User: The target is a cupin domain-containing protein from Scytonemataceae.

Target sequence: MKKFTLSAELNQVSGISPRLFGVFNDSHLLGVVKINDAQGFWETHHQGEELLVILSGRARFIALIDGQKQVVEVGAGDILWIPKDAEHSAEIIEELHILFISPKDGNSARVEDGVNSQTERLAVHQQYLEQPFLTTMTK

Starting minibinder: SKKEKEKIAKEAVKEMQKIYEEAKENPKDPEKLEELLEKAKDIIENVQKIFSKPKKYLLLLAFLFKQILALVLENQ

Co-folded model of the target and the binder:
Amino acid sequence: MKKFTLSAELNQVSGISPRLFGVFNDSHLLGVVKINDAQGFWETHHQGEELLVILSGRARFIALIDGQKQVVEVGAGDILWIPKDAEHSAEIIEELHILFISPKDGNSARVEDGVNSQTERLAVHQQYLEQPFLTTMTK
Amino acid sequence: SKKEKEKIAKEAVKEMQKIYEEAKENPKDPEKLEELLEKAKDIIENVQKIFSKPKKYLLLLAFLFKQILALVLENQ
Repeated sequence: MKKFTLSAELNQVSGISPRLFGVFNDSHLLGVVKINDAQGFWETHHQGEELLVILSGRARFIALIDGQKQVVEVGAGDILWIPKDAEHSAEIIEELHILFISPKDGNSARVEDGVNSQTERLAVHQQYLEQPFLTTMTK
Repeated sequence: SKKEKEKIAKEAVKEMQKIYEEAKENPKDPEKLEELLEKAKDIIENVQKIFSKPKKYLLLLAFLFKQILALVLENQ
């Protein structure tokens, strides 16, 4: 039986590095992170869903779901449920402190390079994609 | 410059990915996994010292670091 005190664990987070508690149910990473800027960073979970418990701060999350952009503003006390295969990013308004429950495998990430303004579609990121890394379940 | 910092960040991301792949190949070697984790920590700390903004490459490094941490924790 293990106990984690979220305020104590967050106080040990240094910079952008996540602090992992472990693997939950042999499928998900459990941990905390502080995020003050996510502009131009996109993540996708190909093997499962993600829960983000917002402990403090404010942000506007953007997700691509079924070819549609969804935008949700989150703050302290909110839980954001991100579907499998939903490419997502965030605009940070106030530094987020997050308890994450994220798939341990089958994740990909990319960064935008030279982003042009676009009013309704995030697919423009494909024109400037850098896709350096994938994690797969087969390894 | 901004271009030089981006080049350093991109090279750091490539190095971090190599560390991740090596960790995946050595799941039952706790000494190797600790060595790789220390290398990964050094990379992210050094890049953080160089970057005040933007954070996108730092988040890509943190994404890979999280995967390395997961491998280390699963094999303890």

Every structure and outcome here comes from computation, with no affinity measured.

What happens on mutating the binder's leucine 58 to proline?

Advisor: Leu58, in helix 3, grazes target Ile16. The mutant ranks lower. Pro58 still grazes Ile16, and binder Gln48 and Lys55 gain polar contacts, but proline probably strains the helix.

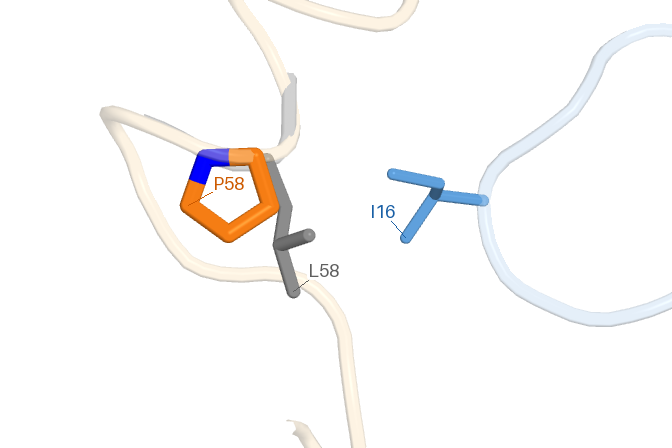
Leucine 58 to proline beside Ile16, with the old side chain gray, the new one orange and target residues blue. These views use one predicted model apiece and draw its polar contacts as dashes; the discussion ignores those that don't recur across predictions.

User: How about lysine 10 to methionine?

Advisor: Lys10, in helix 1, forms a salt bridge with target Asp113. Predicted binding is about the same, so the starting design remains the incumbent. Methionine finds no steady partner, suggesting the bridge contributes little.

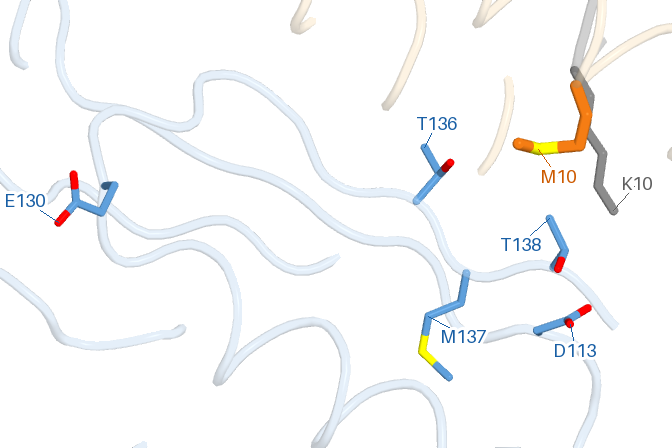
Lysine 10 to methionine near target Asp113 and Glu130.

User: And leucine 58 to isoleucine?

Advisor: This replaces the same light contact with target Ile16, and it is predicted to weaken binding. Isoleucine packs against Ile16, but binder Gln48 loses its hydrogen bond to that residue's backbone. Branching near the helix backbone may disturb the local fit.

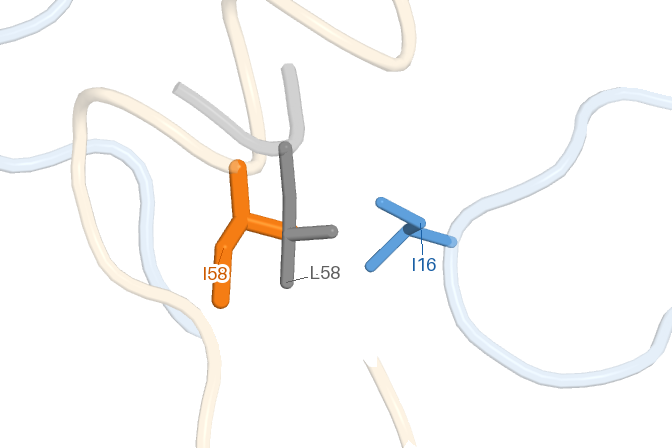
Leucine 58 to isoleucine beside target Ile16.

User: What does phenylalanine 63 to leucine do?

Advisor: Phe63, in helix 3, lies against target Phe41, Glu43, Asn107, Ser108 and Ala109. The mutant is inferior by the score. Leucine keeps only Glu43 and adds Leu134, so this strand surface seems to need the broad aromatic ring.

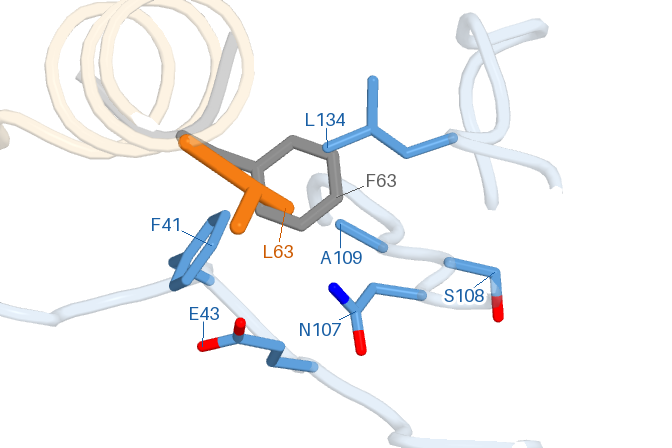
Phenylalanine 63 to leucine among target Phe41, Glu43 and Asn107 to Ala109.

User: What about leucine 64 to phenylalanine?

Advisor: Leu64, in helix 3, has no steady target contact. The ranking hardly moves, and the mutation is not kept. The ring reaches target Phe133, but that loop contact apparently adds little.

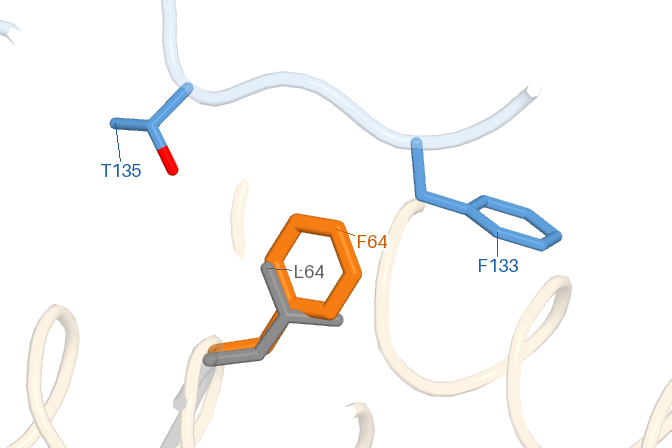
Leucine 64 to phenylalanine near target Phe133 and Thr135.

User: How does isoleucine 44 to threonine fare?

Advisor: Ile44, in helix 2, rests on target Ile16. The mutation is predicted to impair binding. Threonine only brushes Ser17, and new contacts elsewhere with target Thr135 and Thr136 do not compensate. Being smaller and polar, it probably covers Ile16 poorly.

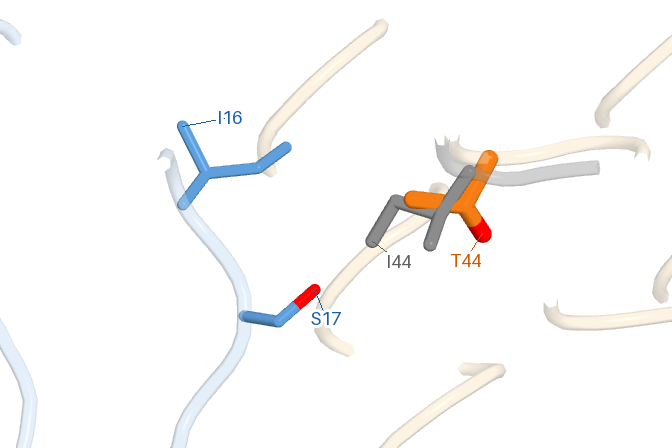
Isoleucine 44 to threonine beside target Ile16 and Ser17.

User: And leucine 73 to tyrosine?

Advisor: Leu73, late in helix 3, contacts target Leu20. Predicted binding is essentially unchanged, and the incumbent stays. Tyrosine trades Leu20 for packing on Gly22 and Val23 and a hydrogen bond to target Lys2, seemingly an even exchange.

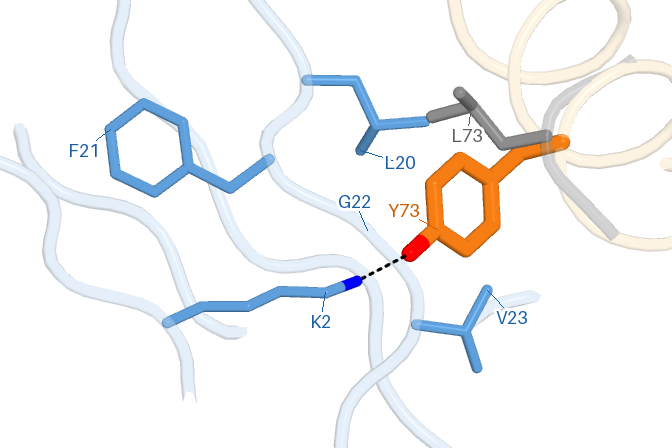
Leucine 73 to tyrosine near target Lys2 and Leu20 to Val23.

User: What comes of leucine 59 to aspartate?

Advisor: Leu59, in helix 3, nestles among target Ile16, Ala38 and Phe41. This mutant ranks lower. Aspartate retains only Phe41, and the binder shifts on the target, probably because a charge is costly in this hydrophobic patch.

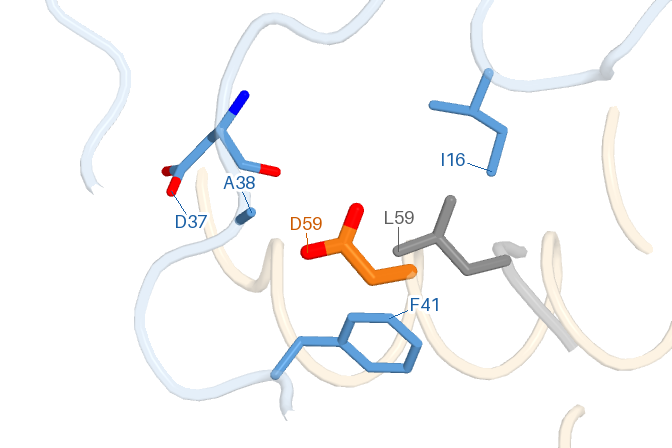
Leucine 59 to aspartate among target Ile16, Asp37, Ala38 and Phe41.

User: How about proline 54 to glutamine?

Advisor: Pro54, in the loop before helix 3, lightly touches target Asp37. Predicted binding is stronger, making this mutant the incumbent. Gln54 has no steady contact here, while binder Phe63 gains target Phe133 and binder Gln67 gains Thr135. A more flexible loop may let the helix settle differently.

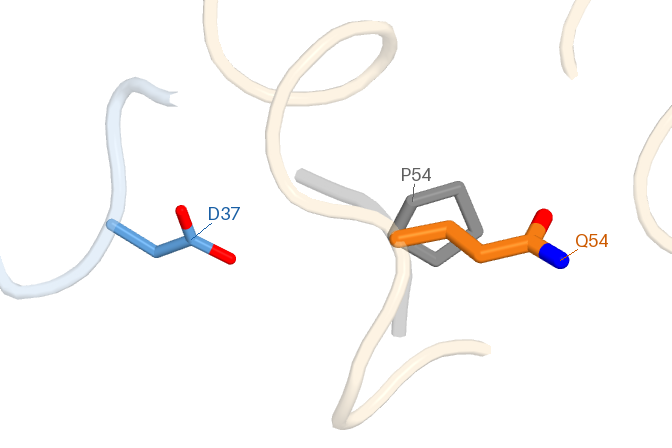
Proline 54 to glutamine near target Asp37.

User: What about alanine 70 to valine?

Advisor: Ala70, in helix 3, sits against target Leu29. The mutant ranks below the incumbent. Valine keeps Leu29 and adds Lys104, but binder Phe65 loses target Ser17 and binder Lys66 loses Phe100. The extra bulk may push the helix away.

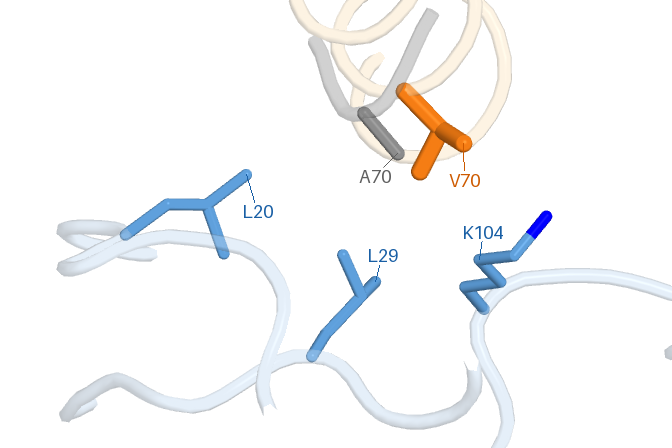
Alanine 70 to valine near target Leu20, Leu29 and Lys104.

User: And glutamine 48 to phenylalanine?

Advisor: Gln48, in helix 2, packs against target Ile16 and hydrogen-bonds to its backbone. Predicted binding is far weaker. The ring still meets Ile16 but cannot make that bond, probably leaving a backbone group unsatisfied. Binder contacts with target Ser17, Phe133 and Thr135 also disappear.

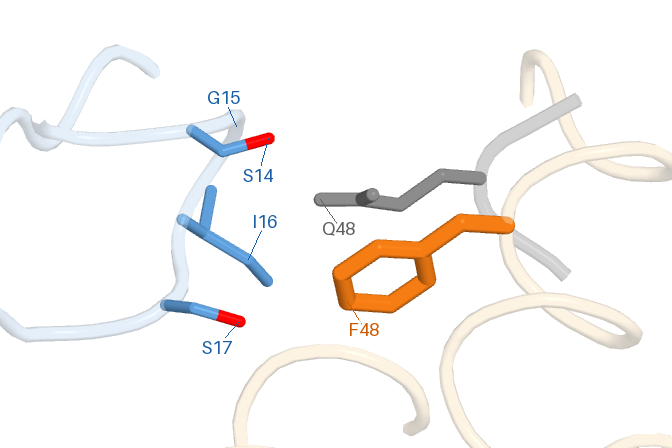
Glutamine 48 to phenylalanine beside target Ser14 to Ser17.

User: What does leucine 69 to methionine do?

Advisor: Leu69, in helix 3, leans on target Leu20. The two designs rank about level, so leucine stays. Methionine retains Leu20 and adds Pro18, suggesting that either hydrophobic side chain serves.

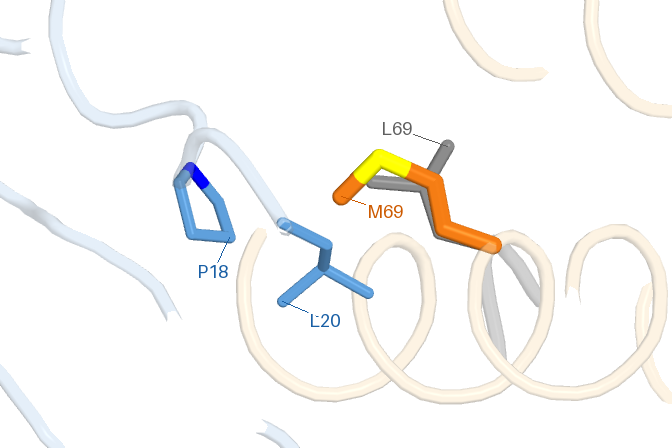
Leucine 69 to methionine beside target Pro18 and Leu20.

User: How does lysine 55 to histidine fare?

Advisor: Lys55, in the loop before helix 3, skims target Asp37. The mutation is predicted to improve binding and joins Gln54 in the incumbent. Histidine also just skims Asp37, while binder Lys53 now packs against it and binder Phe63 loses target Phe133. The loop may sit better, though these contacts offer no clear explanation.

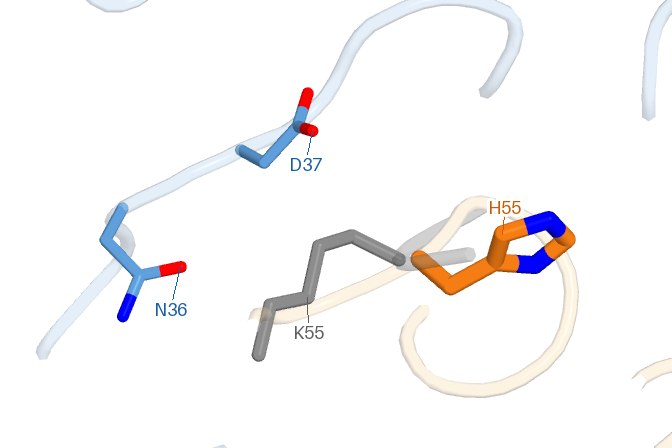
Lysine 55 to histidine near target Asn36 and Asp37.

User: And serine 1 to glycine?

Advisor: Ser1, at the binder's amino terminus, makes no lasting target contact. The score is much the same, and serine is retained. Glycine also lacks a partner, consistent with a position outside the interface.

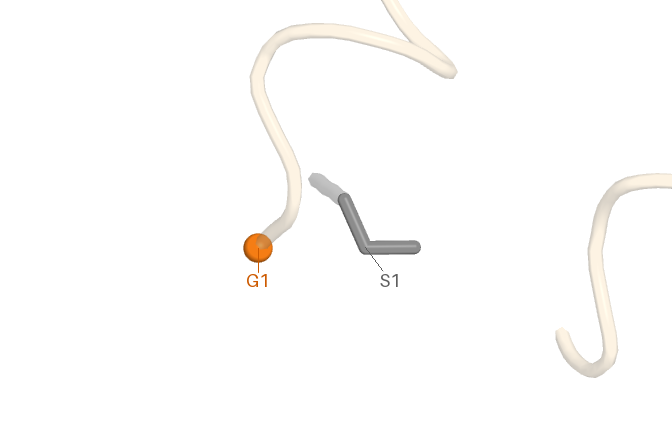
Serine 1 to glycine, with the old binder laid onto the new pose and no target residue close enough to draw.

User: What about lysine 56 to proline?

Advisor: Lys56, at the start of helix 3, lies along target Gly40, Phe41 and Val111 and hydrogen-bonds to the Glu112 backbone. The change is predicted to weaken binding. Proline keeps only Val111, probably because it lacks both lysine's reach and a hydrogen-bond donor.

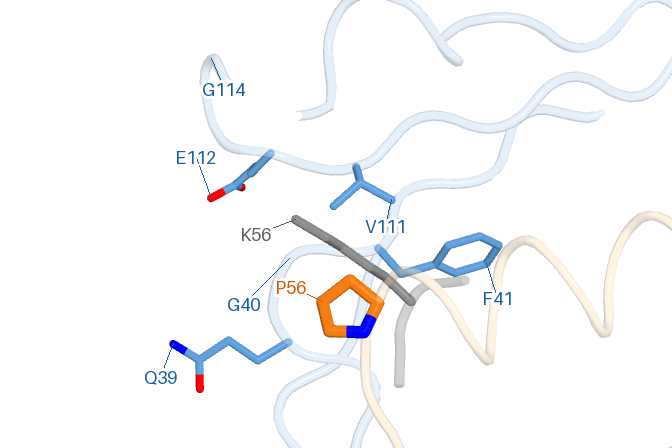
Lysine 56 to proline near target Gly40, Phe41, Val111 and Glu112.

User: How about glutamine 48 to arginine?

Advisor: In the incumbent, Gln48 still hydrogen-bonds to the backbone of target Ile16. The mutant is inferior by the score. Arginine only brushes Ser14 and Gly15. Like phenylalanine, it loses the bond, suggesting that glutamine's length and amide suit this loop.

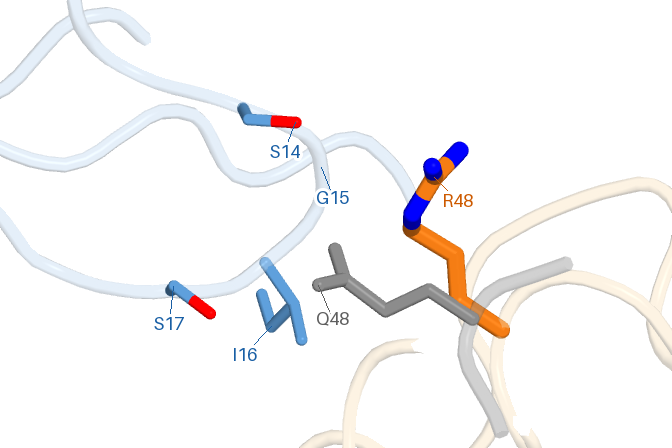
Glutamine 48 to arginine beside target Ser14 to Ser17.

User: Which design is best overall?

Advisor: The one carrying proline 54 to glutamine and lysine 55 to histidine ranks highest, with a confidently predicted interface.

Its sequence: SKKEKEKIAKEAVKEMQKIYEEAKENPKDPEKLEELLEKAKDIIENVQKIFSKQHKYLLLLAFLFKQILALVLENQ

In this model Gln54 does reach the target, packing against Ile16, Ile35 and Asn36 and hydrogen-bonding to the backbone of Lys34 and Asn36.

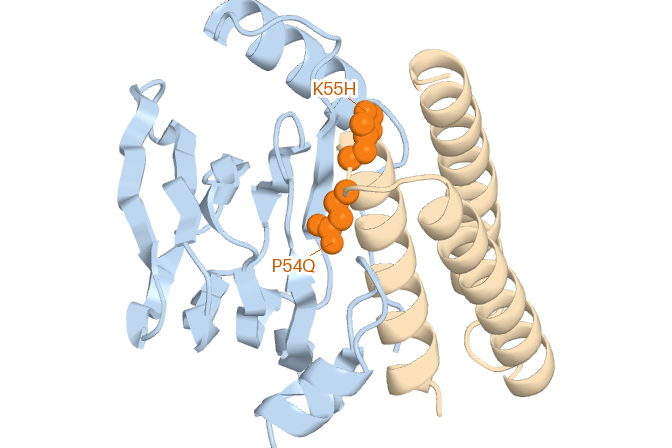
The final complex, with the target pale blue, the binder pale orange and side chains that differ from the start as orange spheres.

User: What does this target want from a binder?

Advisor: The predictions favor hydrophobic cover for target Ile16 and Phe41, supplied by binder Ile44 and Leu59, with a broad aromatic ring at binder position 63. They also favor two hydrogen bonds to the target's backbone, from Gln48 to Ile16 and from Lys56 to Glu112. Along helix 3, leucine suits position 58 and small alanine suits 70, while the preceding loop does better with Gln54 and His55. Binder positions 1, 10, 64, 69 and 73 tolerate the substitutions tried.

The predictions disfavor proline at 56 or 58, branching near the backbone at 58 or 70, a small polar residue at 44, a negative charge at 59, a smaller aliphatic side chain at 63, and bulkier replacements for Gln48.